# Shaping a nanobody to a Tenacibaculum response regulator

The site on this Tenacibaculum response regulator transcription factor poses a mixed chemical problem. Aromatic and aliphatic side chains lie beside basic residues and exposed backbone, so a binder must cover a greasy surface while satisfying the polar groups around it. All structures and outcomes here were computed, with each model judged at its interface, and none was measured.

Target, possibly one domain of the protein: MNDSIEAPIKVEEIVFRKENEERYKSLTCKEKEVFELVIKGNSTKQISEMLFIASNTVSTHRKRIKEKLELFSSSDWFKYAIAFEIPVF

Starting nanobody: EVQLQESGGGLVQAGGSLRLSCAASGSISGAFRIGWYRQAPGKQREVVAVIIGPGYTGYVDSVKGRFTISRDNAKNTVYLQMNSLKPEDTAVYYCNVVTDPFEGDNEWGKGTLVTVSS

Residues are numbered sequentially along each chain, not by an antibody scheme. Every change was made in the nanobody, and each candidate was compared with the parent, the best design up to that point.

## p.Gly58Asn/p.Tyr59Thr

Gly58 and Tyr59, in CDR2, only grazed target Phe89. The double change was predicted to help binding greatly, and the candidate became the parent.

Asn58 rested against target Phe89, as did framework Val60, while Thr59 stayed marginal. In CDR3, Gly104 gained a backbone hydrogen bond to target Thr44, though Phe102 stopped packing against target Arg62. Better coverage of the Phe89 ring plausibly contributed, but neither change was tested alone.

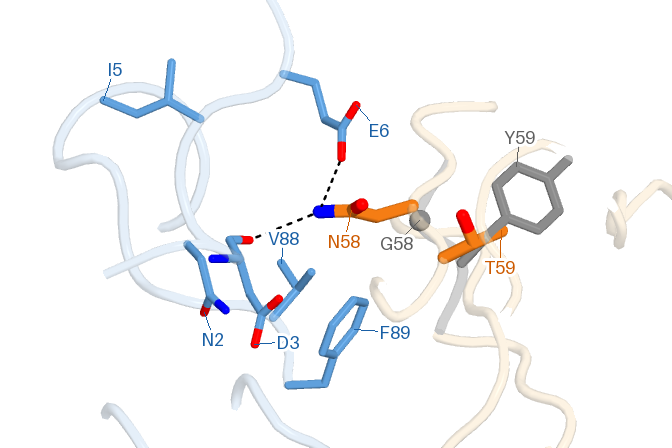
The p.Gly58Asn/p.Tyr59Thr site near target Val88 and Phe89, with old side chains gray, new ones orange and target residues blue. In every panel, a dashed line is a polar contact in that particular model; a bond that most other predictions lack is treated as absent in the text.

## p.Pro54Ile/p.Thr57Ser

In CDR2, Pro54 lay against target Phe78, while Thr57 had no lasting contact. For this variant, the modelled interface bound worse, and the parent was kept.

Neither new residue held the target, and the binder's Phe32 also lost target Phe78, although Phe102 regained target Arg62. Proline's compact ring may have suited this spot better than a branched chain, but Ser57 could share the blame.

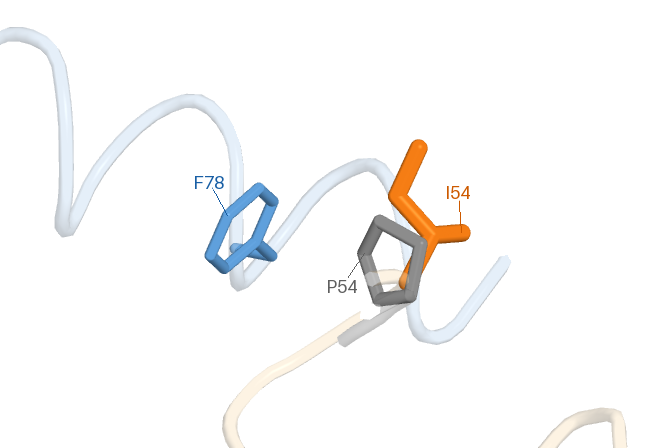
The p.Pro54Ile change beside target Phe78.

## p.Pro54Asp/p.Thr59Tyr

This candidate replaced Pro54, a partner of target Phe78, and restored tyrosine at position 59, where threonine skimmed target Phe89. Set against the parent, it was a weaker predicted binder and was dropped.

Asp54 and Tyr59 made only glancing contacts. Asn58 reached target Val88, but the Val60 contact and Gly104 hydrogen bond disappeared. A carboxylate is a poor partner for an aromatic face, though the reversion may also have mattered.

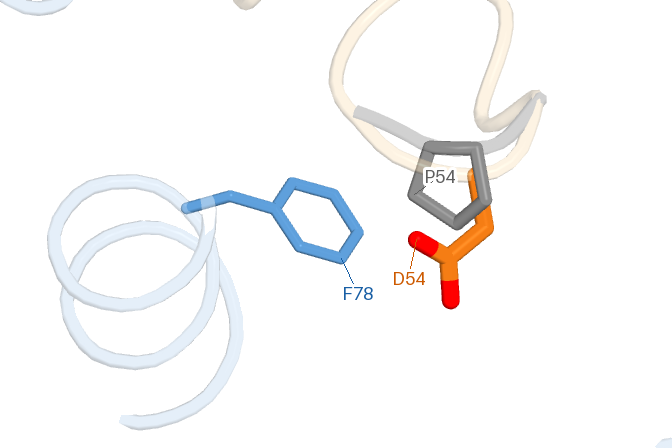
The p.Pro54Asp change beside target Phe78.

## p.Arg33Glu

Arg33, in CDR1, hydrogen-bonded to the backbone of target Ile39, Lys40 and Val88 and lay along target Lys40 and Gly41. The change was expected to weaken the complex severely and was rejected.

No reliable binding arrangement emerged. Arginine can donate hydrogen bonds to several backbone carbonyls at once, whereas the shorter, negative glutamate cannot, which probably removed an anchor.

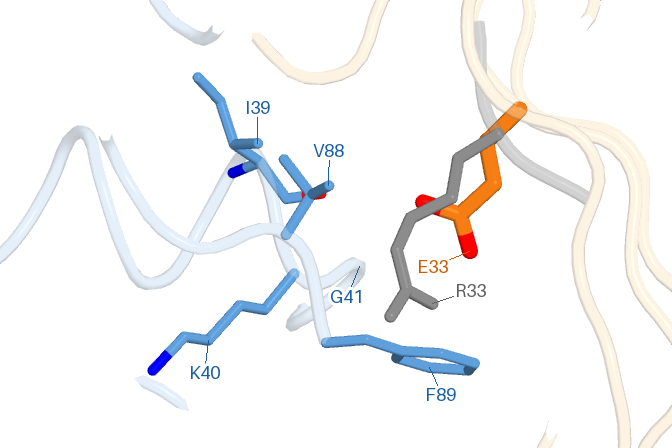
The p.Arg33Glu change among target Ile39, Lys40, Gly41, Val88 and Phe89.

## p.Phe32Pro

Phe32, in CDR1, nestled against target Ile39, Trp77 and Phe78. The change probably left the nanobody binding about as tightly in the model, and the parent stayed.

Pro32 met target Ser74 and Phe78. Arg33 also reached target Phe78, and Ile52 and Tyr56 reached target Ile5, perhaps offsetting the loss of the aromatic ring, the Pro54 contact and the Gly104 hydrogen bond.

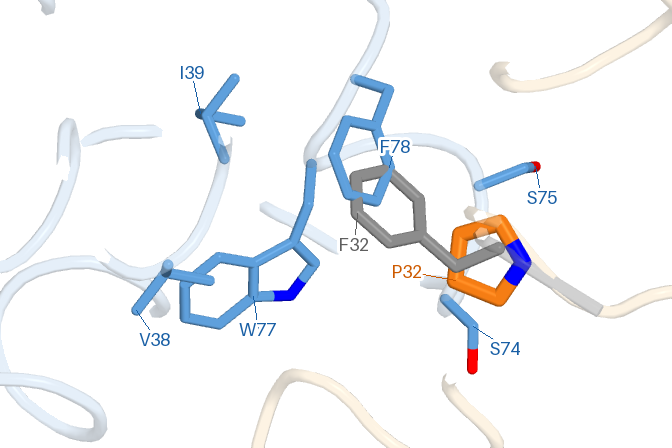
The p.Phe32Pro change near target Ile39, Ser74, Trp77 and Phe78.

## p.Ile52Leu

Ile52, in CDR2, touched target Phe78 and Val88. The change helped predicted binding and was carried forward.

Leu52 kept target Phe78 but released Val88, while the binder's Val98 gained contact with target Gly41. Moving the side-chain branch outward may have let the surfaces settle better, though the contacts alone did not explain the gain.

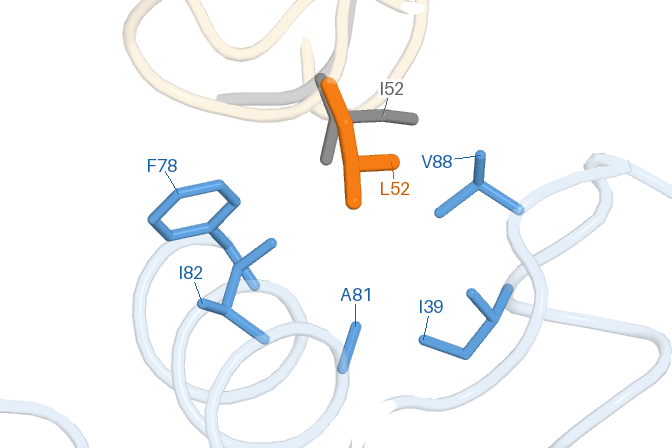
The p.Ile52Leu change near target Ile39, Phe78, Ile82 and Val88.

## p.Gly30Asn/p.Asp105Lys/p.Asn106Val

Gly30, in CDR1, brushed target Ser74. In CDR3, Asp105 had no persistent partner, and Asn106 hydrogen-bonded to the backbone of target Gly41. For this variant, the computed interface bound better, making it the new parent.

Val106 traded that hydrogen bond for packing against target Ser43, while Asn30 remained marginal and Lys105 unengaged. Valine may have fitted this loop more snugly, but its contribution was not isolated.

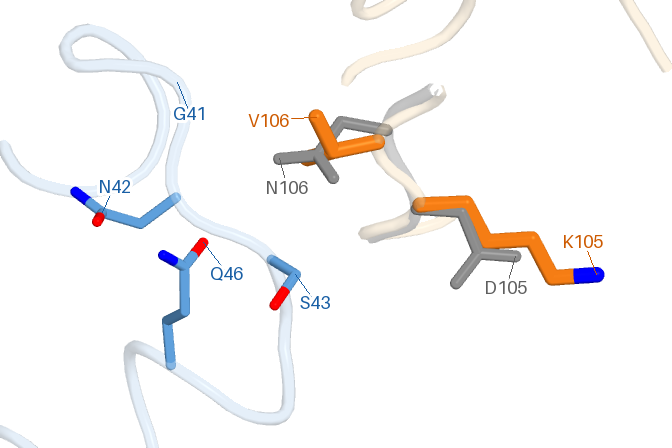
The p.Asp105Lys/p.Asn106Val changes near target Gly41, Asn42, Ser43 and Gln46.

## p.Ala31Ser/p.Phe32Pro/p.Gly55Asp

Phe32 now sat against target Ile39, Ser74 and Trp77, while Ala31 in CDR1 and Gly55 in CDR2 made no regular contact. Relative to the parent, the variant was a weaker predicted binder and was set aside.

Pro32 retained only target Ser74, and Ser31 and Asp55 found no partner. Leu52 gained target Val88, but Tyr56 lost target Phe78. Reduced hydrophobic coverage was the likely cost.

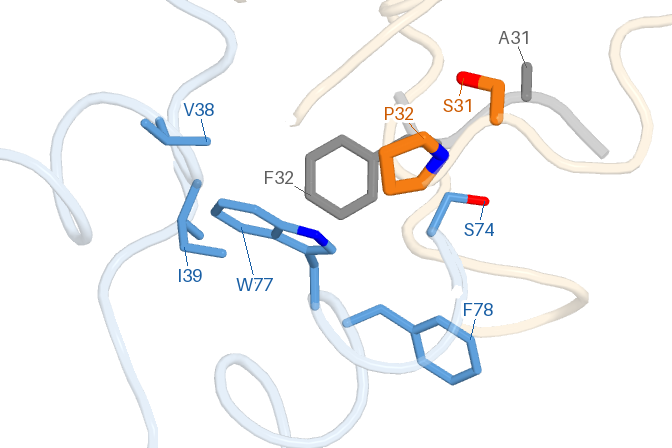
The p.Ala31Ser/p.Phe32Pro changes near target Ile39, Ser74, Trp77 and Phe78.

## p.Phe32Pro/p.Ile34Ala

Both changes fell in CDR1, where Phe32 covered target Ile39, Ser74 and Trp77 and Ile34 stayed off the interface. The pair was expected to weaken the complex and was not kept.

Pro32 again reached only target Ser74, Ala34 remained unengaged, and Tyr56 left target Phe78. The shared pattern pointed toward position 32.

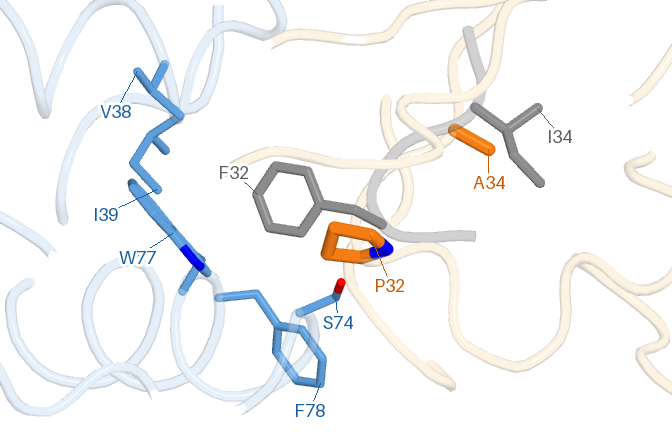
The p.Phe32Pro/p.Ile34Ala changes near target Ile39, Ser74, Trp77 and Phe78.

## p.Phe32Pro in the updated parent

Here Phe32, the partner of target Ile39, Ser74 and Trp77, was replaced alone. The model suggested that this left the nanobody binding far less tightly, so the parent stood.

Pro32 held only target Ser74, and Tyr56 lost target Phe78, although Leu52 gained target Val88. The compensating contacts seen in the earlier parent did not appear, which may explain why a once neutral change had become costly.

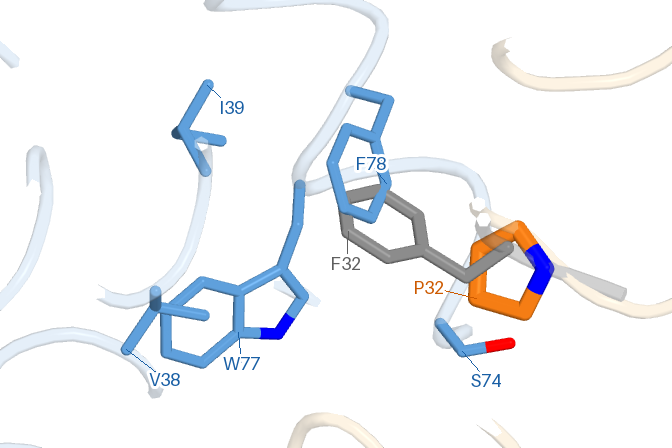
The p.Phe32Pro change near target Val38, Ile39, Ser74, Trp77 and Phe78.

## p.Ser29Asp/p.Ala31Ser/p.Phe32Pro

Of these CDR1 residues, only Phe32 engaged the target, at Ile39, Ser74 and Trp77. The triple change hurt predicted binding badly and was discarded.

Asp29 and Ser31 added no contacts, and Pro32 kept just target Ser74. Target Val88 gained Leu52 as a partner but lost Val50. Apparently nothing made up for the missing phenyl ring.

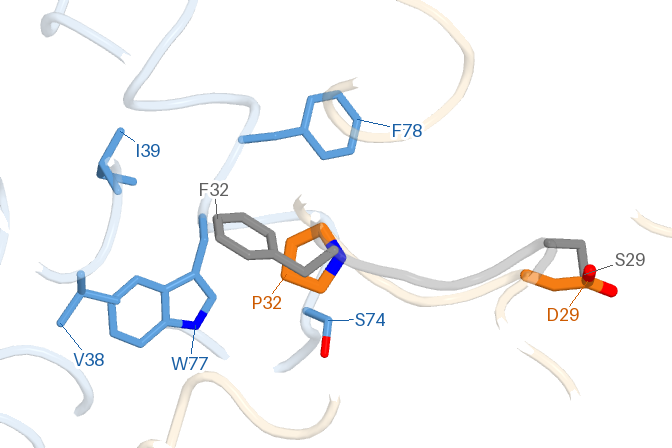
The p.Ser29Asp/p.Phe32Pro changes near target Ile39, Ser74, Trp77 and Phe78.

## p.Ile34Ala

Ile34 had no sustained contact with the target. For the alanine variant, the modelled interface bound essentially no differently, and the parent was retained.

Ala34 was likewise unengaged. Asn30 gained a backbone hydrogen bond to target Ser74, Phe32 reached target Phe78, and Leu52 reached target Val88. Additional contacts thus did not guarantee a better prediction.

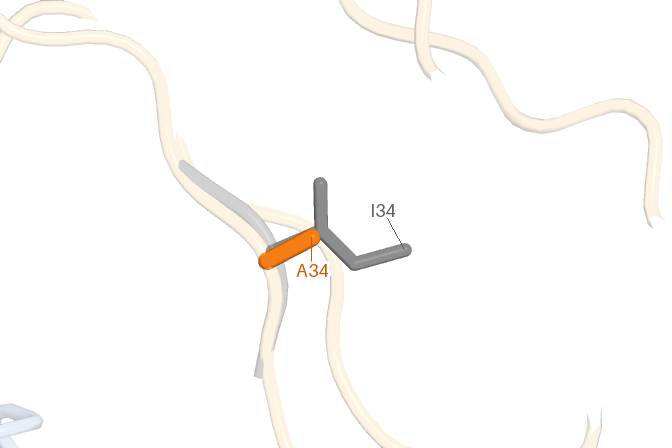
The p.Ile34Ala change, with no target residue near enough to be drawn.

## p.Pro54Leu

Pro54 leaned against target Phe78. Compared with the parent, the leucine variant was a weaker computed binder and was not adopted.

Leu54 touched target Ser75 and Phe78, and Phe32 and Leu52 broadened their contacts, but Val50 lost target Val88 and Tyr56 lost target Phe78. Since the isoleucine and aspartate candidates also fell short, proline may have mattered for shaping CDR2 as well as for its own contact.

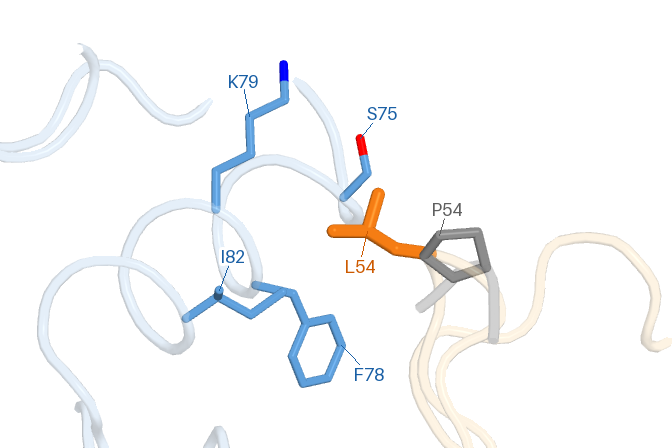
The p.Pro54Leu change near target Ser75, Phe78, Lys79 and Ile82.

## p.Gly55Asp

Gly55, in CDR2, did not consistently touch the target. The change was expected to leave the complex about as strong, and the parent remained.

Asp55 made no stable contact, and nothing else changed at the interface. The carboxylate probably faced solvent.

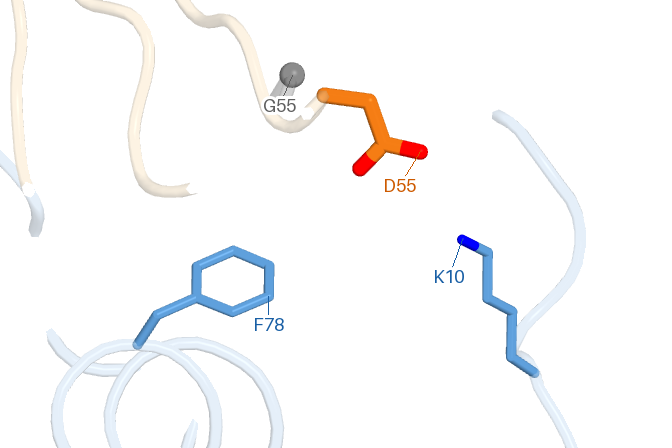
The p.Gly55Asp change near target Lys10 and Phe78.

## p.Ala31Ser/p.Phe32Pro/p.Ile34Ala

Ala31 and Ile34 were unengaged on either side of Phe32, which met target Ile39, Ser74 and Trp77. These changes probably left the modelled nanobody binding less tightly and were declined.

Pro32 kept only target Ser74, its altered neighbours found no partners, and Tyr56 lost target Phe78. Asn30 hydrogen-bonded through backbone to target Ser74, and Leu52 and Asn58 reached target Val88, evidently without repaying the loss.

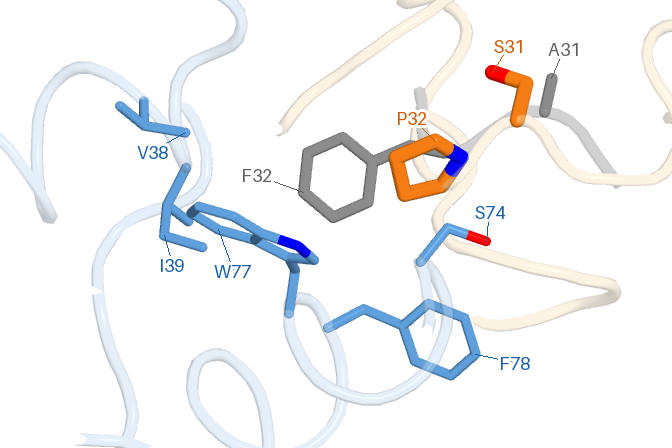
The p.Ala31Ser/p.Phe32Pro changes near target Ile39, Ser74, Trp77 and Phe78.

## p.Arg33Pro/p.Val50Thr/p.Tyr56Lys

Arg33 bonded to the backbone of target Ile39, Lys40 and Val88. In CDR2, Val50 contacted target Val88 and Phe89, and Tyr56 covered target Phe78, Ile82 and Val88. Together the changes were predicted to hurt binding greatly, and they were rejected.

The nanobody shifted position. Pro33 lay against target Phe78 without arginine's hydrogen bonds, Thr50 and Lys56 merely skimmed the surface, and Phe32 slid from target Ile39 and Trp77 to Ser75 and Phe78. Losing the anchor and making hydrophobic contacts polar could both have contributed.

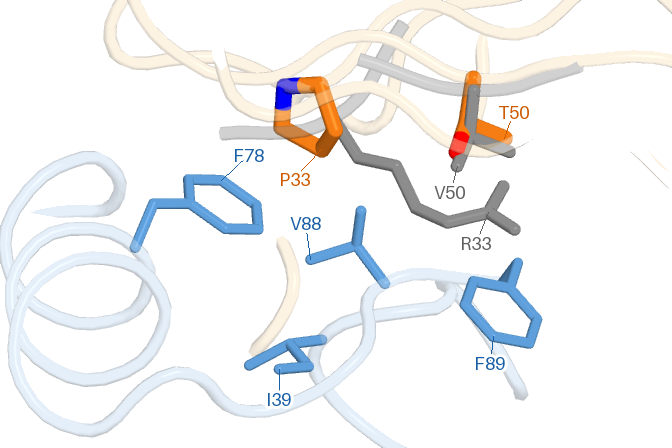
The p.Arg33Pro/p.Val50Thr changes near target Ile39, Phe78, Val88 and Phe89, with the parent superimposed on the candidate's pose.

## p.Ser29Asp/p.Phe32Pro/p.Gly55Asp

Ser29 and Gly55 had no firm partners, whereas Phe32 touched target Ile39, Ser74 and Trp77. For this variant, the predicted interface bound worse, and the parent was kept.

Neither aspartate engaged, and Pro32 held only target Ser74. Leu52 gained target Val88, but Tyr56 lost target Phe78 and Phe102 lost target Leu71. Proline was again the likely cause, though the contacts did not explain why its cost varied among combinations.

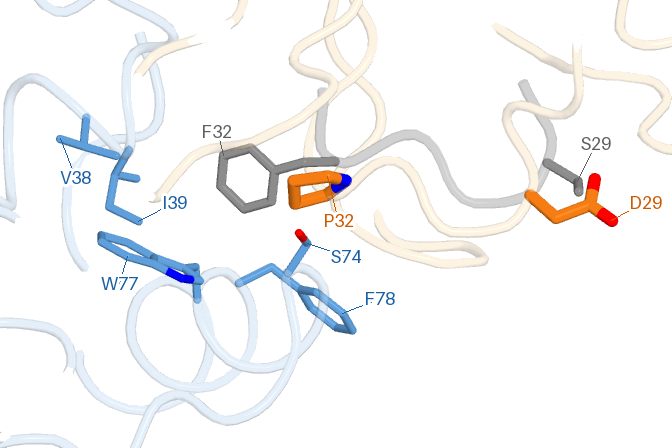
The p.Ser29Asp/p.Phe32Pro changes near target Ile39, Ser74, Trp77 and Phe78.

## The resulting design and what the target favored

The best design overall carried p.Gly30Asn/p.Ile52Leu/p.Gly58Asn/p.Tyr59Thr/p.Asp105Lys/p.Asn106Val. Its interface was modelled with confidence, and it was predicted to bind far better than the starting nanobody.

Final nanobody: EVQLQESGGGLVQAGGSLRLSCAASGSISNAFRIGWYRQAPGKQREVVAVILGPGYTNTVDSVKGRFTISRDNAKNTVYLQMNSLKPEDTAVYYCNVVTDPFEGKVEWGKGTLVTVSS

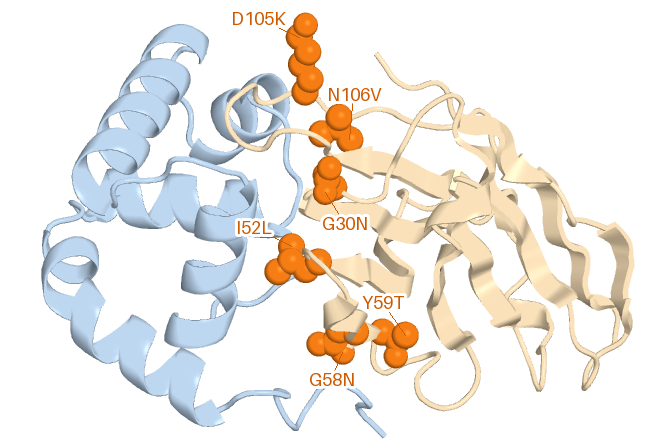
The whole final complex, with the target pale blue, the binder pale orange and side chains differing from the start as orange spheres.

The predictions favored arginine at binder position 33, donating hydrogen bonds to the target backbone, and an aromatic ring at 32 against target Ile39 and Trp77. Around target Phe78, they favored Leu52 and the compact Pro54, with Tyr56 extending to target Ile82 and Val88. Target Phe89 was best covered by the binder's Val47, Val50, Asn58 and Val60, with Thr59 alongside.

In CDR3, Pro101 and Phe102 enclosed target Trp77, Pro101 and Gly104 made backbone hydrogen bonds to target Arg62 and Thr44, and Val106 rested on target Ser43. These roles were not tested individually.

The models tolerated alanine at 34 and aspartate at 55 without rewarding either. They argued against replacing Arg33 or Pro54, against proline at 32 in the improved design, and, less certainly, against polar or charged side chains where Val50 and Tyr56 covered the target's hydrophobic surface.